# Mutating a minibinder against a thioesterase-like protein

The target is the fluoroacetyl-CoA-specific thioesterase-like domain-containing protein from Eubacteriales.

Target sequence: MLETGIRGEAKEVVSESNSAQAMKSGELKVYATPSMIALMEQAAYKSVAAELEEGKGTVGTLMNVSHISATPLGMEVTAKSELVEIDRKRLVFKVEAFDERGRIGEGTHERFMIDNEKFQEKANNK

Starting binder sequence: GEPLSPEEQAELEAAKAELDALAEEVIAAGGDKKAKKELIDRMWEIADKFGDDLYMVPLMSKAYHA

This is the structural model for those sequences.
Amino acid sequence: MLETGIRGEAKEVVSESNSAQAMKSGELKVYATPSMIALMEQAAYKSVAAELEEGKGTVGTLMNVSHISATPLGMEVTAKSELVEIDRKRLVFKVEAFDERGRIGEGTHERFMIDNEKFQEKANNK
Amino acid sequence: GEPLSPEEQAELEAAKAELDALAEEVIAAGGDKKAKKELIDRMWEIADKFGDDLYMVPLMSKAYHA
Repeated sequence: MLETGIRGEAKEVVSESNSAQAMKSGELKVYATPSMIALMEQAAYKSVAAELEEGKGTVGTLMNVSHISATPLGMEVTAKSELVEIDRKRLVFKVEAFDERGRIGEGTHERFMIDNEKFQEKANNK
Repeated sequence: GEPLSPEEQAELEAAKAELDALAEEVIAAGGDKKAKKELIDRMWEIADKFGDDLYMVPLMSKAYHA
């Protein structure tokens, strides 16, 4: 059952491939902001997947977060999500990210529930 | 998907236009939370009859963030 309070989690280790330099979002070999955002999305969308009917999924519509601490190569990052609001097909998540020293990001993420095949078809025929 | 009939296409375009107008009304409502909620409820009523989420999702998101 889809209900508020559902929590998600996703982890990765900072490497050159998810660094700002590799993601072209900066010049330094530190965890990229877009990588943190992607990990937060992963935590959120996976956290509700089992509660949706087969063939249903979600698409992201907003990511409003701060990336408040840099993380060096080799550290593990954990993104955490909590579903805090459901309005028809609209889902609002609180999202956070942590490295081994503490919180490195936080904010709000929104997704809408959609029919996967129909949405993909419409996107392909835009 | 099957091509829409001319009548179905006209109904689709009218629904999209009505949704666009409602989204503008939400924006114009500013901080009036009650008016915003009522307008968004009306948008969902139209959206429930309308099967184009590629169009609907960004429009609904825009309305919620106005």

All structures and binding effects described here are computed estimates that have not been tested by experiment.

## 1. D53V

Q: In the parent sequence (the best design so far, initially the starting binder), D53 in helix 3 forms a salt bridge with target K89 and rests against target I114 and F119. What does D53V do to binding?

A: It is predicted to weaken binding, so the parent sequence stays. V53 keeps only the F119 contact. Valine cannot pair with lysine, and the lost salt bridge probably contributes to the decline.

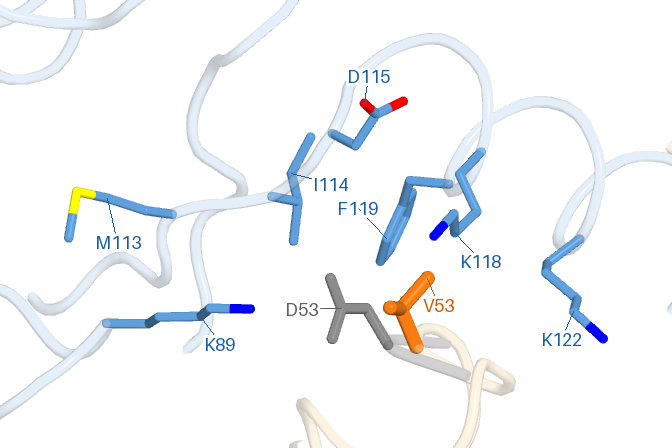
D53V, with the old side chain in gray, the new one in orange, and target residues including K89, I114 and F119 in blue. Each close-up shows one of several predicted models, with close polar atoms joined by dashes; the text counts only contacts that most of the models share.

## 2. W44D

Q: Binder W44, in helix 2, lies against target R88, K89 and F112. Is W44D expected to increase affinity?

A: No; a large decrease is expected, and the variant cannot be reliably placed on the target. Aspartate might seem suited to the two basic residues, but tryptophan's broad ring, which can cover their long side chains and F112, apparently matters more.

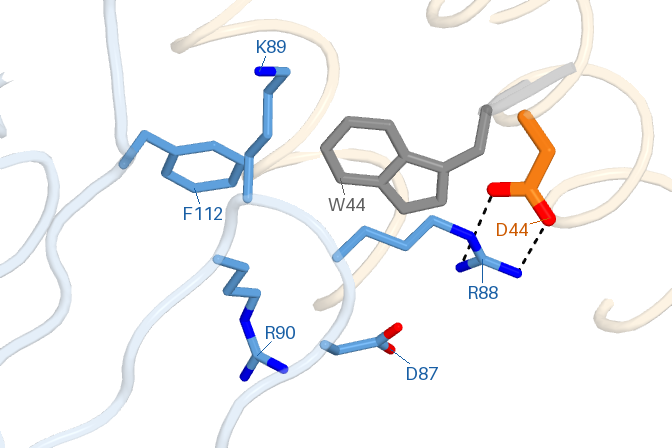
W44D beside target R88, K89 and F112.

## 3. H65N

Q: Binder H65, in helix 3, touches target L62 and E110 and hydrogen-bonds to the latter. Does the H65N variant bind more tightly than the parent sequence?

A: Yes, tighter binding is predicted, and H65N is carried forward. N65 keeps the hydrogen bond to E110 while giving up the packing. A compact amide may serve this carboxylate more comfortably than a ring does.

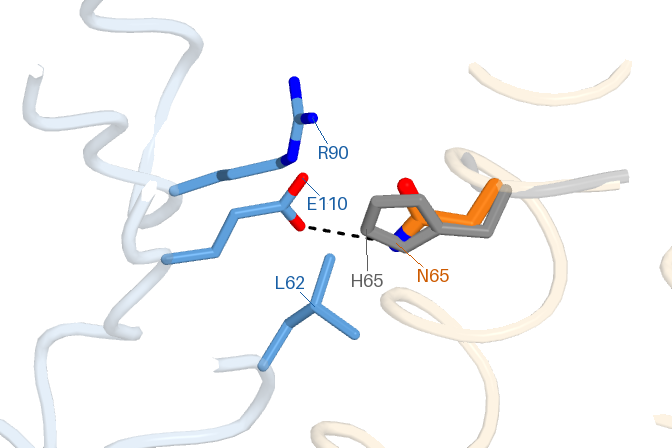
H65N with target L62, R90 and E110.

## 4. S61E

Q: Binder S61, in helix 3, sits against the target's strand residues T61 and F112. If we introduce S61E, should we expect the binder to improve?

A: No, expect a decline. E61 still touches target T61 but loses F112 and brings its negative charge near target E110. Both the added length and charge repulsion are plausible costs.

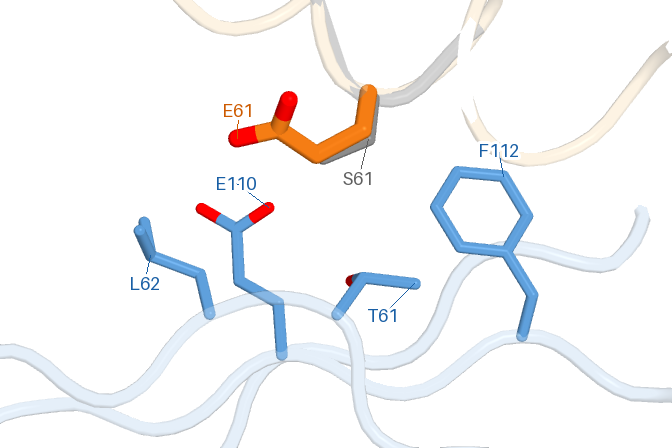
S61E near target T61, E110 and F112.

## 5. G1T

Q: G1, in the binder's N-terminal loop, makes a backbone hydrogen bond to target E121. What outcome would you predict for G1T on complex formation?

A: Complex formation is predicted to be essentially unaffected, and the mutation is not kept. T1 has no persistent contact with the target, suggesting that the bond from this probably mobile chain end contributes little.

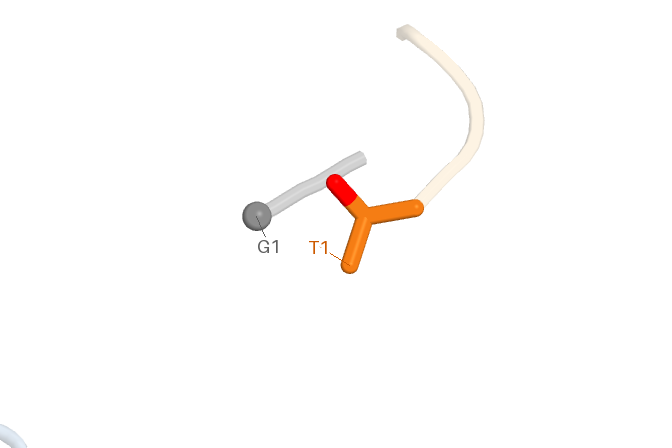
G1T, with the old binder overlaid on the new pose and no target residue near enough to draw.

## 6. S61P

Q: Binder S61 meets target T61 and F112 from within helix 3. Does S61P bring about stronger binding than that of the parent sequence?

A: No, predicted binding weakens sharply, and no dependable bound arrangement emerges. Proline lacks the backbone amide hydrogen that a helix uses for hydrogen bonding, so it likely distorts helix 3 where it meets the target.

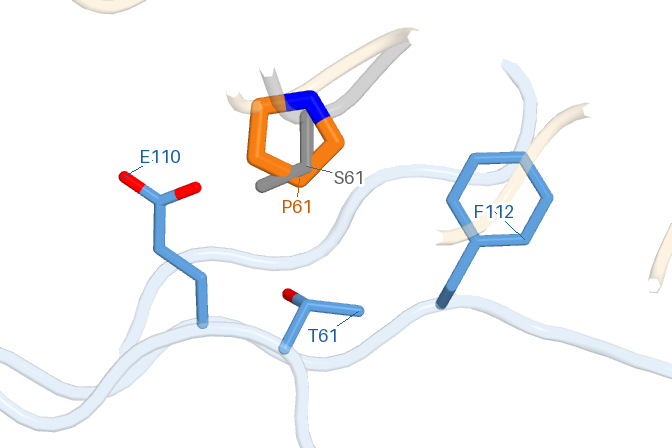
S61P alongside target T61, E110 and F112.

## 7. D41R

Q: Binder D41, in helix 2, forms a salt bridge with R88 in a target loop. What does D41R do to binding?

A: It weakens modelled binding. R41 only grazes target R88. The likely cost is the loss of an attractive charge pair, since both side chains are now positive.

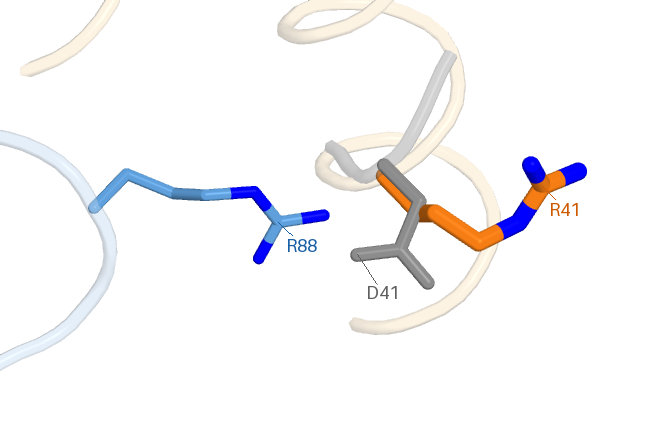
D41R with target R88.

## 8. L54A

Q: Binder L54, in helix 3, nestles against F119, K122 and A123 on a target helix. Is L54A expected to raise affinity?

A: No; little change is expected, and the parent sequence stays. A54 keeps F119 and K122 but loses A123, while binder D53 gains a hydrogen bond to the backbone of target D115. That bond may offset the lost packing, or leucine's extra reach may simply add little.

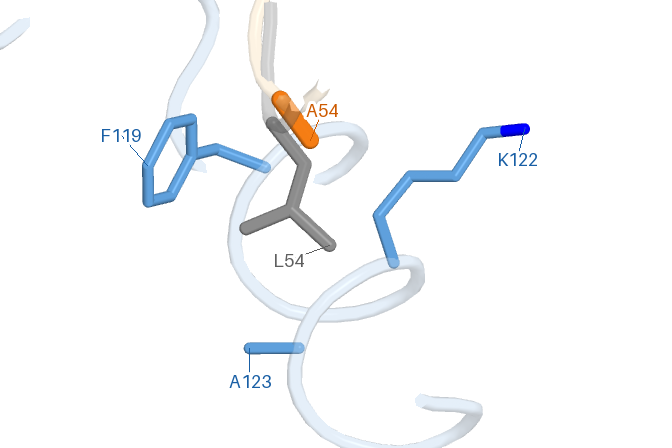
L54A beside target F119, K122 and A123.

## 9. Y64V

Q: Binder Y64, in helix 3, hydrogen-bonds to target D87 and lies against D87, R90 and F112. Does the Y64V variant hold the target more tightly than the parent sequence?

A: No; computed binding is weaker. V64 touches only R90, which binder W44 now contacts too. That addition apparently cannot make up for the hydroxyl and ring with which tyrosine reaches D87 and F112.

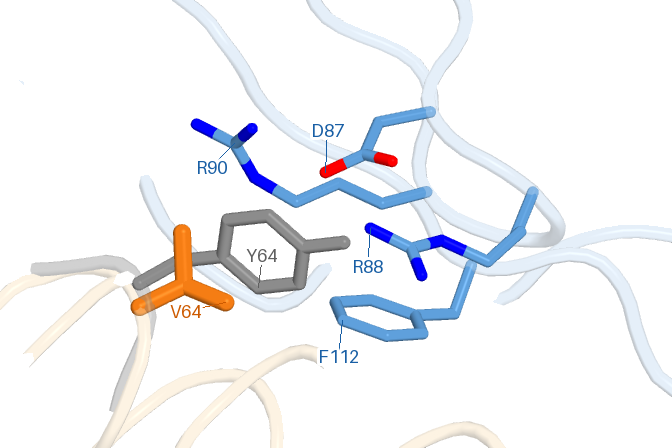
Y64V near target D87, R90 and F112.

## 10. D52S

Q: In the parent sequence, D52 sits in the loop before helix 3, touching target K122 and forming a salt bridge with it. If we introduce D52S, should we expect an improvement?

A: No, expect weaker binding. S52 makes only marginal contact with K122. Serine is polar but neutral, which suggests that the negative charge is what counts here.

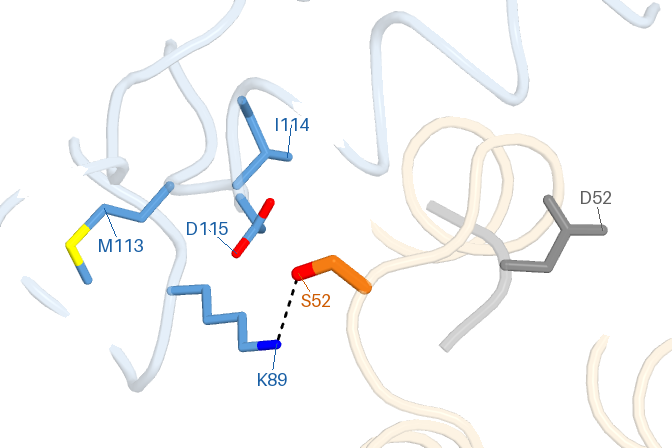
D52S, with the old binder overlaid on the new pose and target K89, M113, I114 and D115 shown.

## 11. Y64R

Q: The ring of binder Y64 spans target D87, R90 and F112, with a hydrogen bond to D87. How would you predict Y64R to affect complex formation?

A: Complex formation is predicted to be strongly disfavoured, with no trustworthy pose from which to read contacts. Arginine could in principle pair with D87, but it removes the aromatic ring and may be repelled by nearby target R88 and R90.

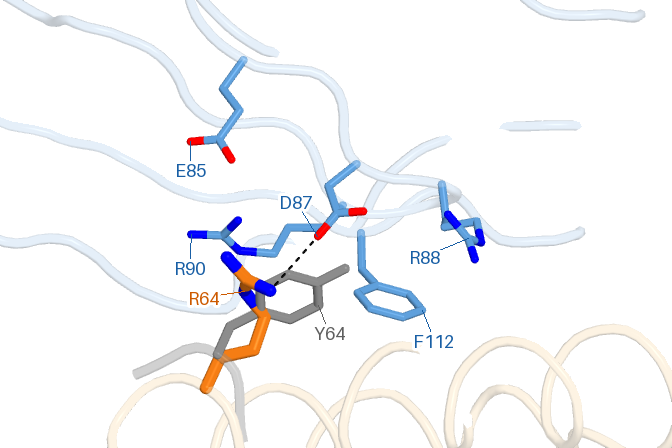
Y64R with target D87, R88, R90 and F112.

## 12. D53R

Q: Binder D53 pairs with target K89 and touches target I114 and F119. Does D53R produce stronger binding than that of the parent sequence?

A: No, binding is predicted to be far weaker, and the variant's placement is uncertain. Valine only removes the attraction to K89, whereas arginine presumably adds repulsion and bulk, which would explain the larger penalty.

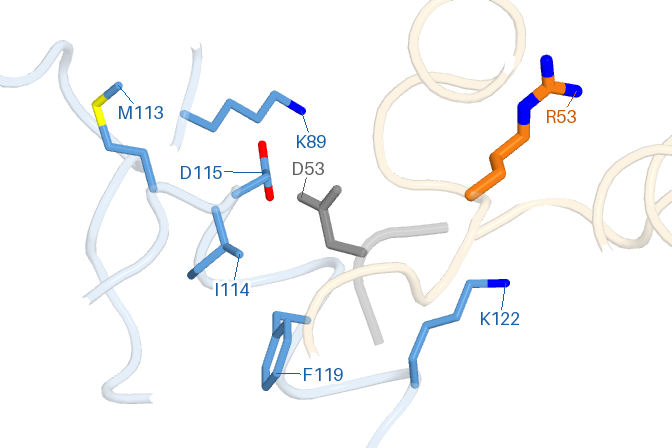
The D53R variant overlaid on the earlier design's pose, near target K89, I114 and F119.

## 13. S61N

Q: The small side chain of binder S61 contacts both T61 and F112 of the target. What does S61N do to binding?

A: It is predicted to weaken binding. N61 touches target T61 and hydrogen-bonds to its backbone, but loses F112. Since asparagine is neutral, the difficulty at this position seems to extend beyond charge to size or shape.

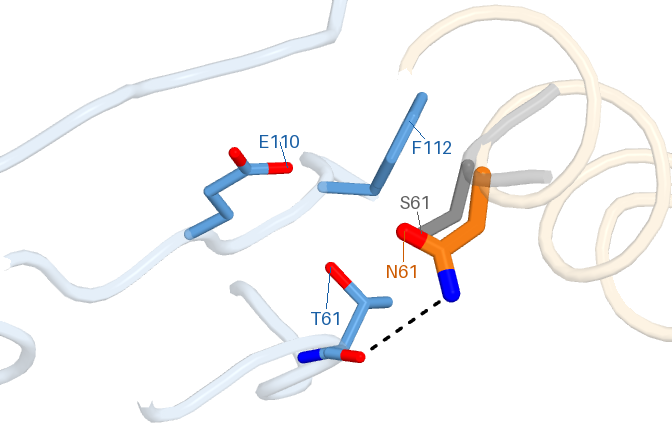
S61N beside target T61, E110 and F112.

## 14. D41Y

Q: Binder D41 pairs its charge with that of target R88. Is D41Y expected to increase affinity for the target?

A: No; a decrease is expected. Aromatic rings can stack against arginine, but Y41 scarcely meets R88. Together with D41R, this points to the salt bridge as the useful feature of the position.

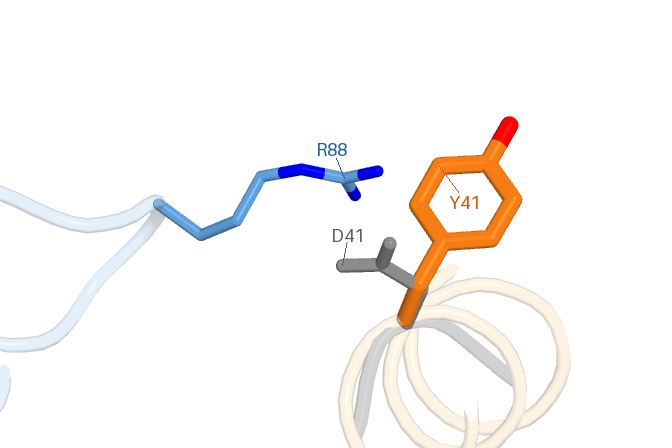
D41Y with target R88.

## 15. S61Q

Q: Binder S61 fits against target T61 and F112. Does the S61Q variant bind more tightly than the parent sequence?

A: No; modelled binding is weaker, even though Q61 keeps both contacts and adds hydrogen bonds to target T61 and E110. The contacts do not explain this result. One possibility is that confining a long, flexible side chain here costs more than its bonds return.

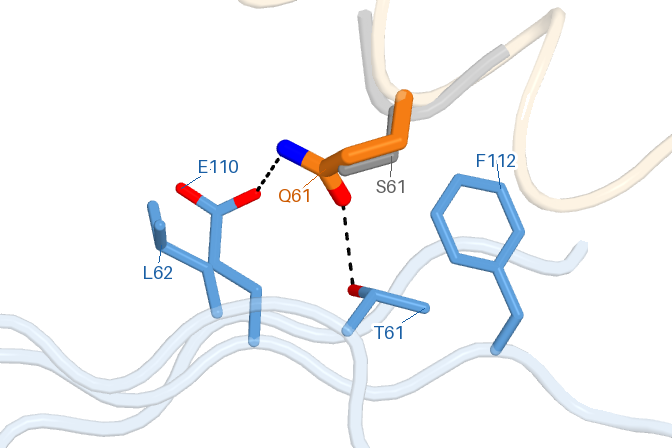
S61Q near target T61, E110 and F112.

## 16. D52E

Q: Binder loop residue D52 rests against target K122 and forms a salt bridge with it. Should we expect the binder to improve if we introduce D52E?

A: No, expect no meaningful change, so D52 stays. E52 preserves both interactions. Set beside D52S, this suggests that K122 favours an acidic partner and is flexible enough to accept either length.

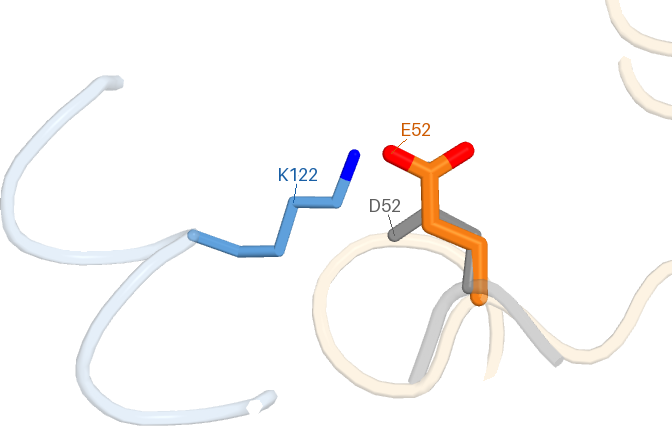
D52E with target K122.

## 17. N65Y

Q: N65 of the parent sequence hydrogen-bonds to target E110. What effect would you predict for N65Y on complex formation?

A: Complex formation is predicted to be disfavoured. Y65 leans on target L62 and loses the bond to E110. Histidine and tyrosine both reach L62 yet trail asparagine, so a compact hydrogen-bonding group appears more valuable than that packing.

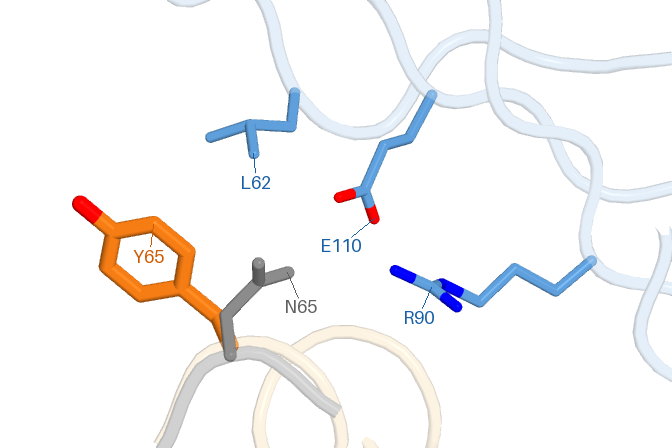
N65Y alongside target L62, R90 and E110.

## 18. L54F

Q: Binder L54 contacts target F119, K122 and A123. Does L54F bring about stronger binding than that of the parent sequence?

A: Yes, stronger binding is predicted, and L54F joins H65N in the parent sequence. F54 keeps those contacts and extends to target K126, although binder D53 no longer touches target F119. The larger ring probably covers more nonpolar surface, including the hydrocarbon portions of the lysines. A position that tolerates alanine can thus still offer room for gain.

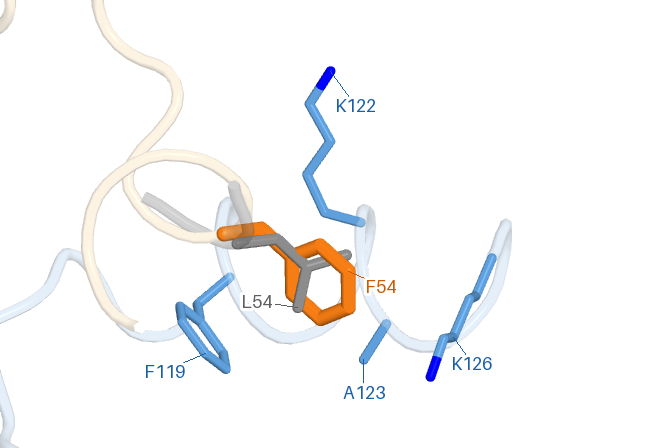
L54F with target F119, K122, A123 and K126.

## 19. F50L

Q: Binder F50, in helix 2, has no lasting contact with the target. What does F50L do to binding?

A: It is predicted to strengthen binding, and the mutation is kept. L50 has no lasting target contact either. Relative to the parent sequence's model, binder D52 gains packing against target K122, while binder Y64 loses its contact with target F112. These shifts leave the gain unexplained, though an indirect effect on how the binder's helices settle is possible.

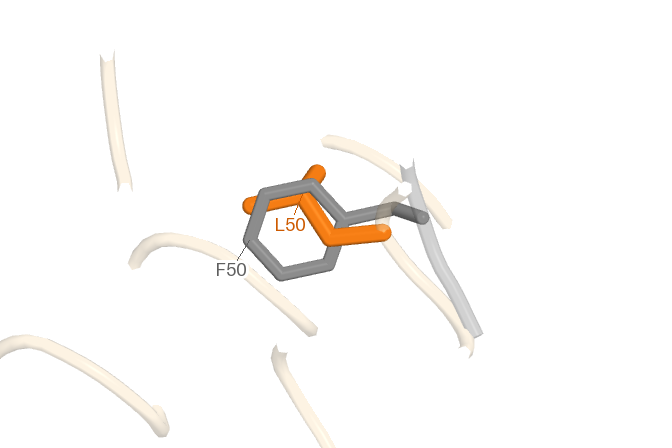
F50L, with no target residue near enough to draw.

## What the predictions favour for this target

The best design carries F50L/L54F/H65N and is predicted, with a confidently modelled interface, to bind far better than the starting binder.

Final binder sequence: GEPLSPEEQAELEAAKAELDALAEEVIAAGGDKKAKKELIDRMWEIADKLGDDFYMVPLMSKAYNA

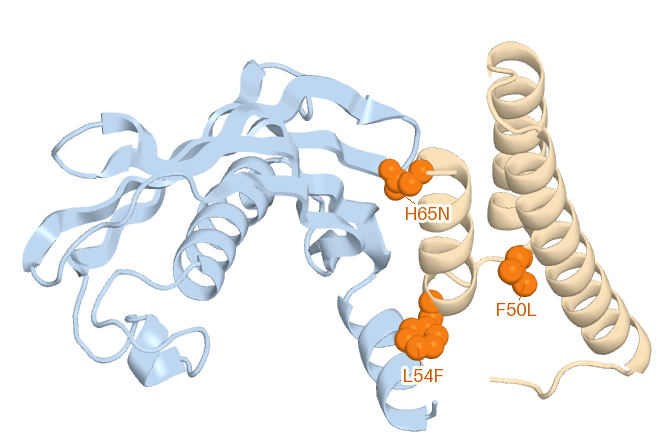
The whole final complex, with the target in pale blue, the binder in pale orange and the side chains changed by F50L/L54F/H65N as orange spheres.

The predictions favour acidic binder residues opposite the target's basic ones: D41 with R88, D52 with K122 and D53 with K89. Glutamate serves about as well as aspartate at binder position 52.

They also favour aromatic rings at binder positions 44, 54 and 64. W44 covers target R88, K89 and F112; F54 spans target F119, K122, A123 and K126; and Y64 lies against target D87 and R90, hydrogen-bonding to D87. Binder V57 and M60 add nonpolar contact with target F112, though no variant tests them.

Compact polar side chains do best at binder position 61, where serine fits against target T61 and F112, and at 65, where asparagine hydrogen-bonds to target E110. Off the contact surface, leucine is preferred to phenylalanine at binder position 50.

The predictions argue against neutralizing or reversing the binder's interface acids, removing the rings at 44 or 64, placing a ring at 65, and putting proline or a larger polar residue at 61, even one that adds hydrogen bonds.